User: My target is a bacterial polymerase nucleotidyl transferase domain-containing protein: MDIEIYLKEAVRRIIEKFNPEKIILFGSYAYGQPTADSDMDLMVIMNTEEKPHKRAVPLRKALKGIGIPKDIIVKTPEEFDRFKNIVGTVIYPAAHKGKVLYERR

The starting design is an 87-residue minibinder: SSEIQKLLKELLKKHDKFSQNLINELKNDYGMGDDADGVKEMRRNIKASRDYLKKVASKTDDPDELKKQFKQNLKALQELFEVAVAN

Computed backbone of the complex, before any changes:
Amino acid sequence: MDIEIYLKEAVRRIIEKFNPEKIILFGSYAYGQPTADSDMDLMVIMNTEEKPHKRAVPLRKALKGIGIPKDIIVKTPEEFDRFKNIVGTVIYPAAHKGKVLYERR
Amino acid sequence: SSEIQKLLKELLKKHDKFSQNLINELKNDYGMGDDADGVKEMRRNIKASRDYLKKVASKTDDPDELKKQFKQNLKALQELFEVAVAN
Repeated sequence: MDIEIYLKEAVRRIIEKFNPEKIILFGSYAYGQPTADSDMDLMVIMNTEEKPHKRAVPLRKALKGIGIPKDIIVKTPEEFDRFKNIVGTVIYPAAHKGKVLYERR
Repeated sequence: SSEIQKLLKELLKKHDKFSQNLINELKNDYGMGDDADGVKEMRRNIKASRDYLKKVASKTDDPDELKKQFKQNLKALQELFEVAVAN
């Protein structure tokens, strides 16, 4: 499946509403073998005062209506930097093999 | 080797017990359901951790290397848990 249209719209909405530092495509669409049931896995790096388990809620709400399954992980810049070099975590392949869709500046 | 695969099997049992305790703590002490972002992300990290141990076991004949990686993986999971429950 070519997800480019869905990615462009998701990135546009996230930038507009949340002003992130970075958006990374990870998982099967970035470095795996996607199927029709695969999620569009997005890691969004942004400053936030929300508790970790509540951070993705407003992002999922903003992406409502995009016609592909989505999985959103939100990390602060400090959390991303702390774990990006730790093997055996979700962040590691996102940081090293992920597709950077947006980076501020 | 058969020795490394036997060791891997033992370490994965310990990994699974440690990991289930982390998930239980998120649910019982922090009120997260199975669909909560914190639980889902921890399960993804547990799987990544487990898969990496299998990868190391497939590439080494040295039991100490596999044990060292196992300890590092549990430490990483504990750190990720601490971040997940921080306010």

How does it sit?

Reply: All structures and binding verdicts here are computed, not measured. Along binder helix 2, D37, E41 and R44 form salt bridges with target R60, K75 and the D41/D71 pair, respectively. Binder N45, A48, S49 and Y52 follow the target's V87 to V90 stretch. From helix 3, binder E79, L80 and V83 surround target F83.

User: With that as the parent, what about E to W at position 41, Y to F at 52 and L to V at 80?

Reply: The modelled interface deteriorates sharply, with no reliable placement. Tryptophan cannot keep the salt bridge to target K75, phenylalanine drops a hydroxyl, and valine offers less reach toward target F83. Any could matter.

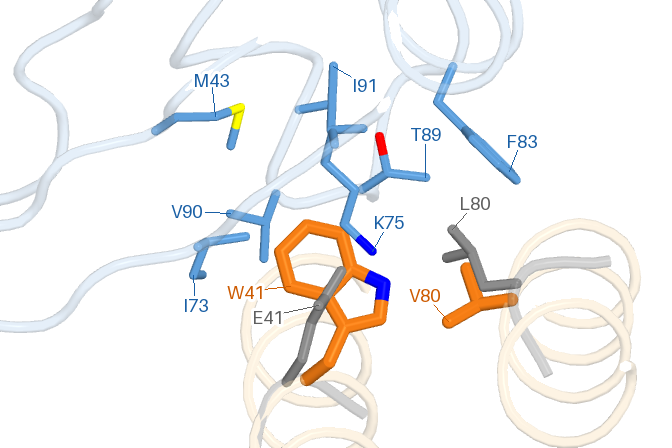
E to W at 41 and L to V at 80, old side chains gray and new orange, with target K75 and F83 in blue. In every panel, a dashed line is a polar contact in that particular model; some don't hold up in repeat predictions, and the text doesn't count them.

User: G to P at 38, N to E at 45 and L to E at 80?

Reply: These are expected to hurt badly. No dependable pose emerges. Proline may distort helix 2, and glutamate at 80 puts charge where leucine meets target F83.

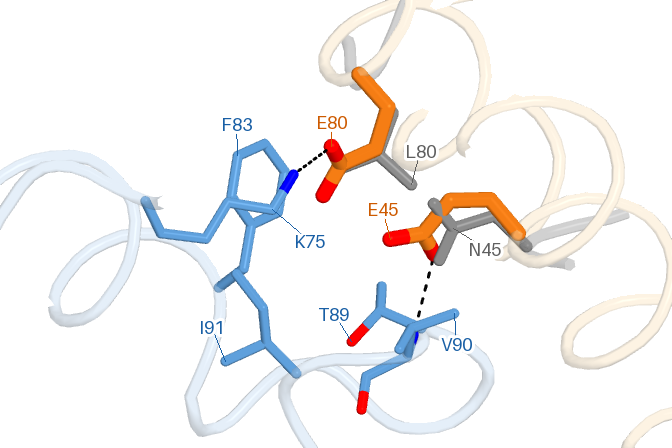
N to E at 45 and L to E at 80, with target F83 and V90.

User: Y to L at 52 and L to Y at 80?

Reply: By the model, this mutant is far less likely to bind. Its placement is uncertain, but it loses the ring against target V87 and G88 and may crowd target F83.

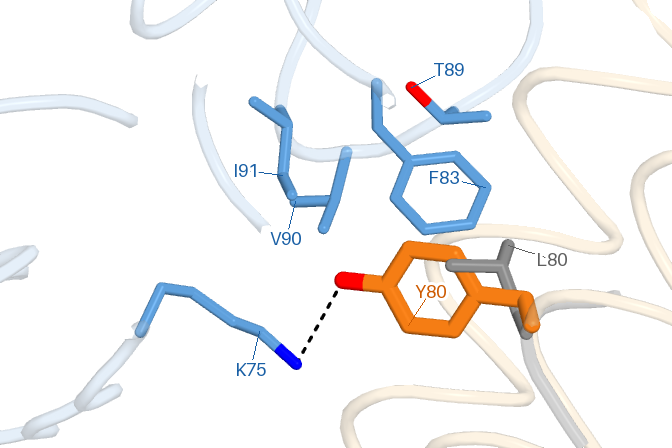
L to Y at 80, with target F83 and T89.

User: N to D at 45, Y to F at 52 and A to I at 84?

Reply: The modelled interface deteriorates greatly, leaving no trustworthy pose. Aspartate could upset the hydrogen bond to target V90's backbone, while isoleucine adds bulk near target P52. No change is isolated.

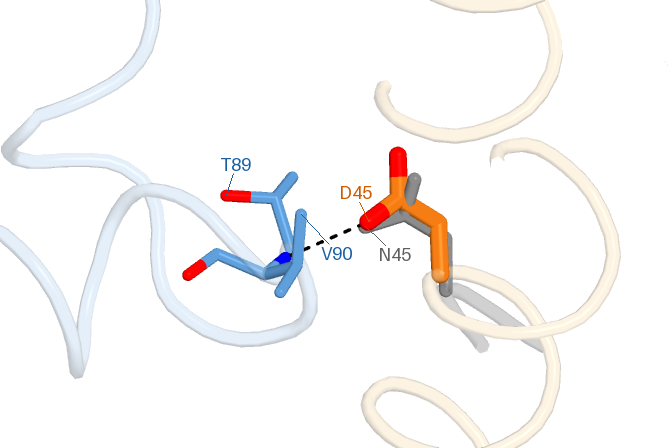
N to D at 45, with target T89 and V90.

User: A to H at 48, Y to R at 52 and A to I at 84?

Reply: Predicted binding becomes much less likely, and the mutant finds no clear seat. Histidine may be too large against target T89, and arginine may suit the hydrophobic target V87 poorly.

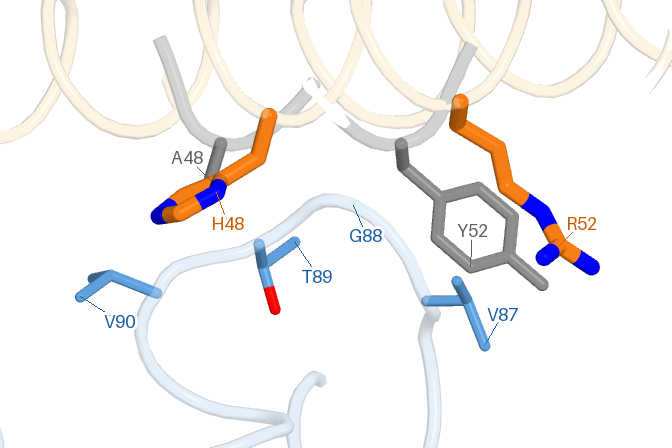
Y to R at 52 and A to H at 48, with target V87 and T89.

User: G to T at 38, R to L at 44 and N to Y at 45?

Reply: They are expected to hurt severely. The pose is unresolved, though leucine certainly cannot replace arginine's salt bridges to target D41 and D71.

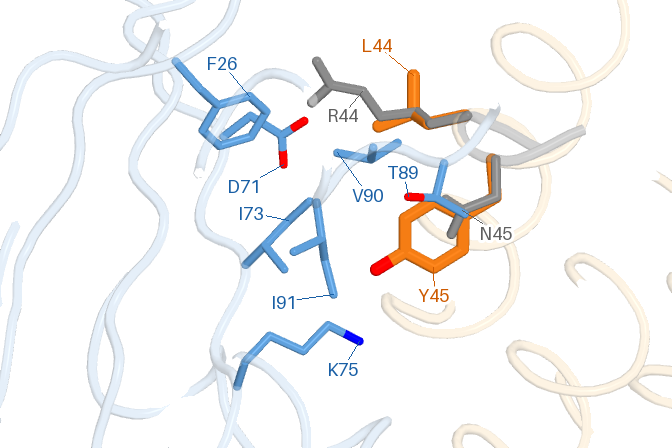
N to Y at 45 and R to L at 44, overlaid on the parent's pose, with target D71 and V90.

User: R to Y at 44, A to D at 84 and N to W at 87?

Reply: The modelled interface deteriorates markedly, and the binder shifts. Its Y44 touches target V90, giving up target F26 and the salt bridges, while its D84 and W87 hold no lasting contact. New packing around target H53 apparently cannot compensate.

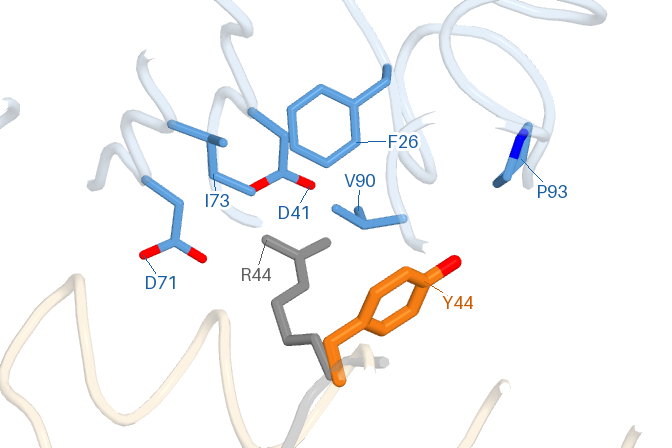
R to Y at 44, with target F26, D41, D71 and V90.

User: A to T at 48, Y to M at 52 and N to V at 73?

Reply: This mutant is much less likely to bind, by the model, and cannot be placed reliably. All three positions border the target's V87 to T89 loop, so the fit there plausibly suffers.

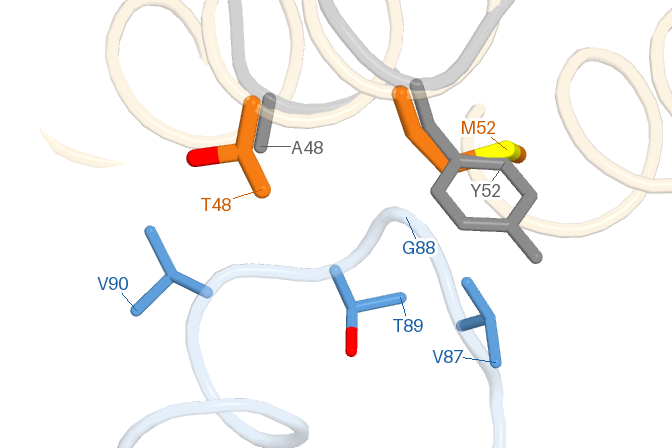
A to T at 48 and Y to M at 52, with target V87 to V90.

User: E to L at 41 and R to K at 44?

Reply: The pair is expected to hurt greatly, with no settled pose. Leucine cannot pair with target K75. Lysine stays positive but may not span target D41 and D71 as arginine's broad tip does.

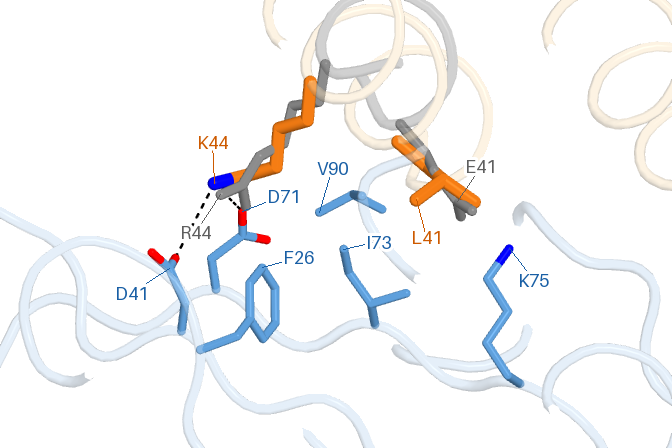
R to K at 44 and E to L at 41, with target D41, D71 and K75.

User: D to Y at 37 and Y to T at 52?

Reply: The modelled interface deteriorates steeply. New contacts are uncertain, but the changes remove both the acid facing target R60 and the ring against target V87.

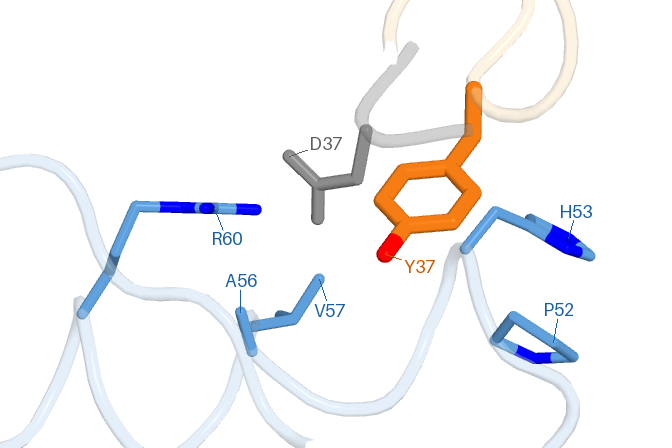
D to Y at 37, with target H53 and R60.

User: N to E at 45 and K to E at 54?

Reply: The modelled interface improves, and this becomes the parent. Binder E45 keeps asparagine's contacts with target V90, while binder E54 has no steady partner. Binder R44 gains target V90, but binder A48 and L80 lose target T89. These contacts don't clearly explain the gain. It does suggest that the earlier E45 mutant suffers from its other changes.

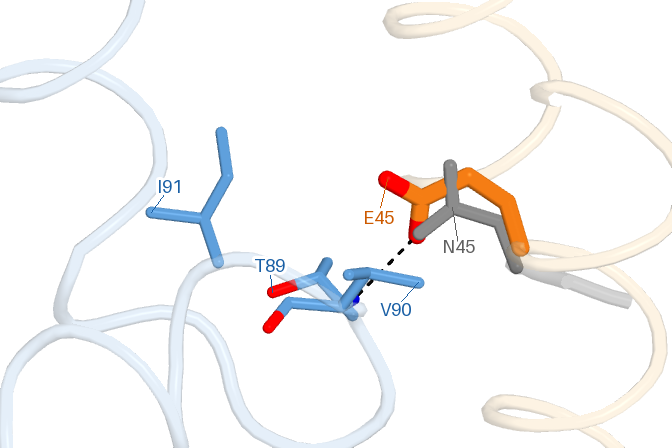
N to E at 45, with target T89, V90 and I91.

User: K to R at 40, Q to A at 69 and N to Q at 73?

Reply: This mutant is more likely to bind, by the model, and all three changes carry forward. Binder R40 gains a salt bridge to target D71, despite the like charge of target R60 nearby. On helix 3, the longer Q73 hydrogen-bonds to target V87's backbone, while A69 gives up a glancing touch there. Either new bond could contribute.

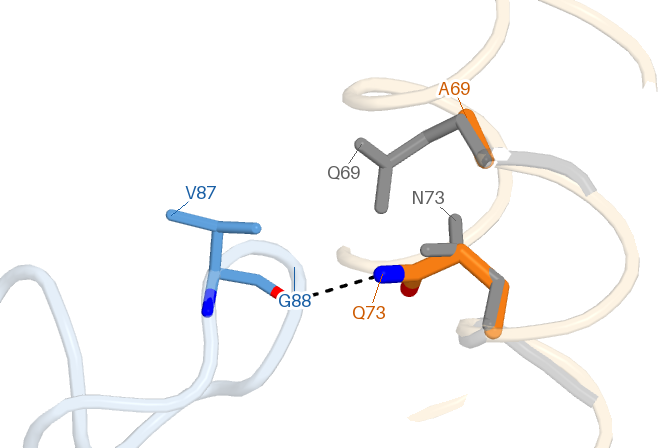
N to Q at 73 and Q to A at 69, with target V87 and G88.

User: A to V at 76 and E to K at 82?

Reply: The prediction is essentially unchanged, so the parent stays. Valine rests more fully against target I86, binder A48 regains target T89, and the lysine finds no partner. Extra contact need not bring a benefit.

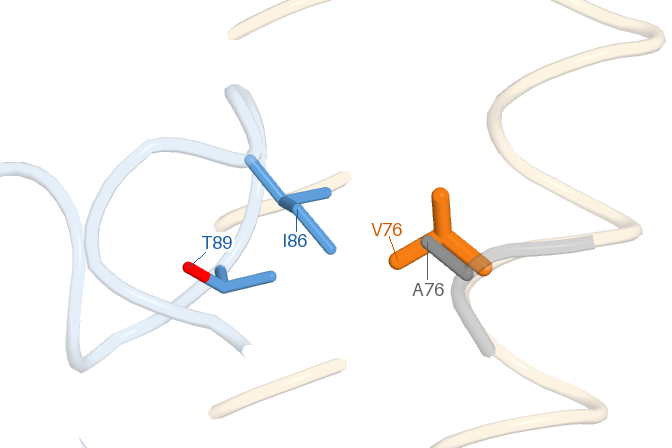
A to V at 76, with target I86 and T89.

User: R to K at 40, Q to N at 73 and L to W at 80?

Reply: These are expected to hurt heavily, and no credible pose remains. Two changes undo the side chains that reach target D71 and V87. Since earlier parents dock without those, tryptophan crowding target F83 is also a suspect.

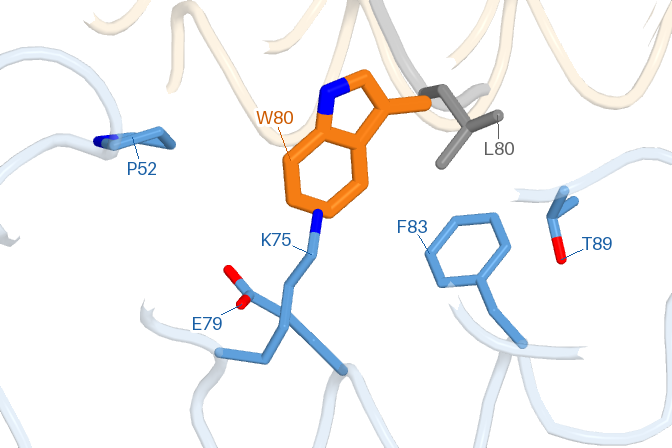
L to W at 80, with target F83 and T89.

User: A to D at 36, L to F at 66 and Q to K at 78?

Reply: They are expected to help, giving a new parent. In a binder loop, D36 now hydrogen-bonds to and leans against target H53, which binder D37 releases. Binder F66 and K78 make no steady target contact, so D36 is the plausible contributor, though it is not tested alone.

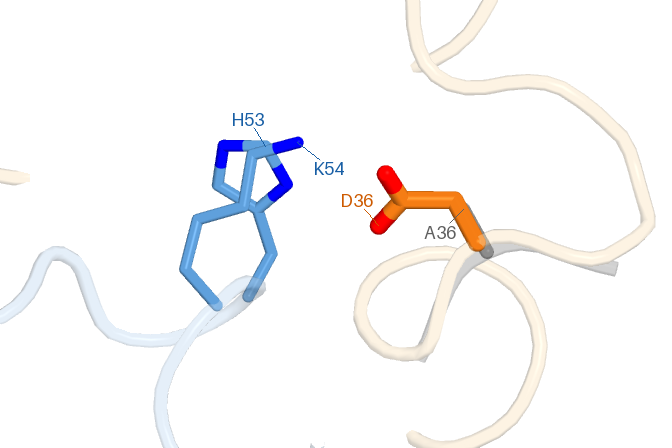
A to D at 36, with target H53 and K54.

User: D to G at 36 and E to H at 41?

Reply: Binding is about equally likely, by the model, and the parent stays. Glycine loses target H53. Histidine keeps the contact with target I73 and adds hydrogen bonds to target D71 and the backbone of target I72. Loss and gain may cancel.

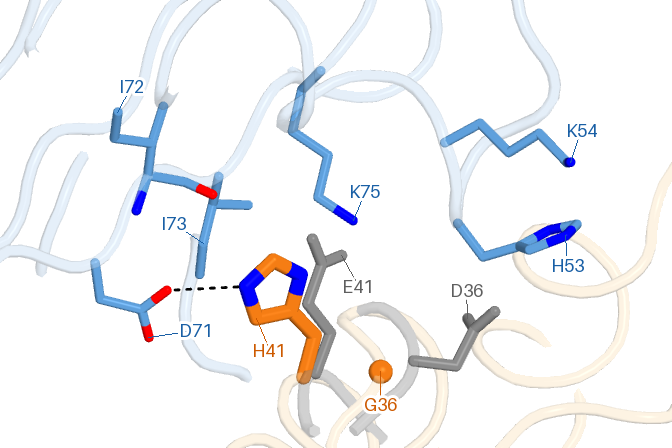
E to H at 41 and D to G at 36, with target H53, D71 and I72.

User: Which design is best overall?

Reply: The current parent, predicted to be far more likely to bind than the start: SSEIQKLLKELLKKHDKFSQNLINELKNDYGMGDDDDGVREMRREIKASRDYLEKVASKTDDPDEFKKAFKQQLKALKELFEVAVAN

It carries D36, R40, E45, E54, F66, A69, Q73 and K78, and its interface is confidently modelled.

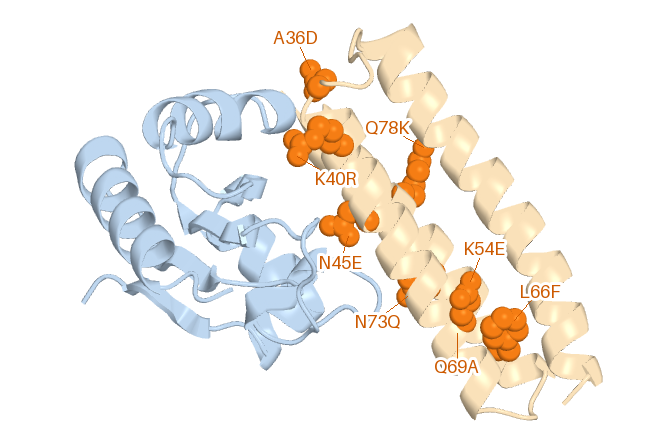
The final complex, target pale blue and binder pale orange, with side chains differing from the start as orange spheres.

User: What does this target want from a binder?

Reply: The predictions favor arginine at binder 44 for target D41 and D71, another at 40 for D71, and aspartates at 36 and 37 for target H53 and R60. Along the target's V87 to V90 stretch, they favor hydrogen bonds to its backbone from binder E45, S49 and Q73, with tyrosine at 52. Around target F83, they favor binder L80 and V83, with binder E79 pairing with target R82.

They argue against replacing binder R44, Y52 or L80. Every mutant that does so fares far worse, although always alongside other changes.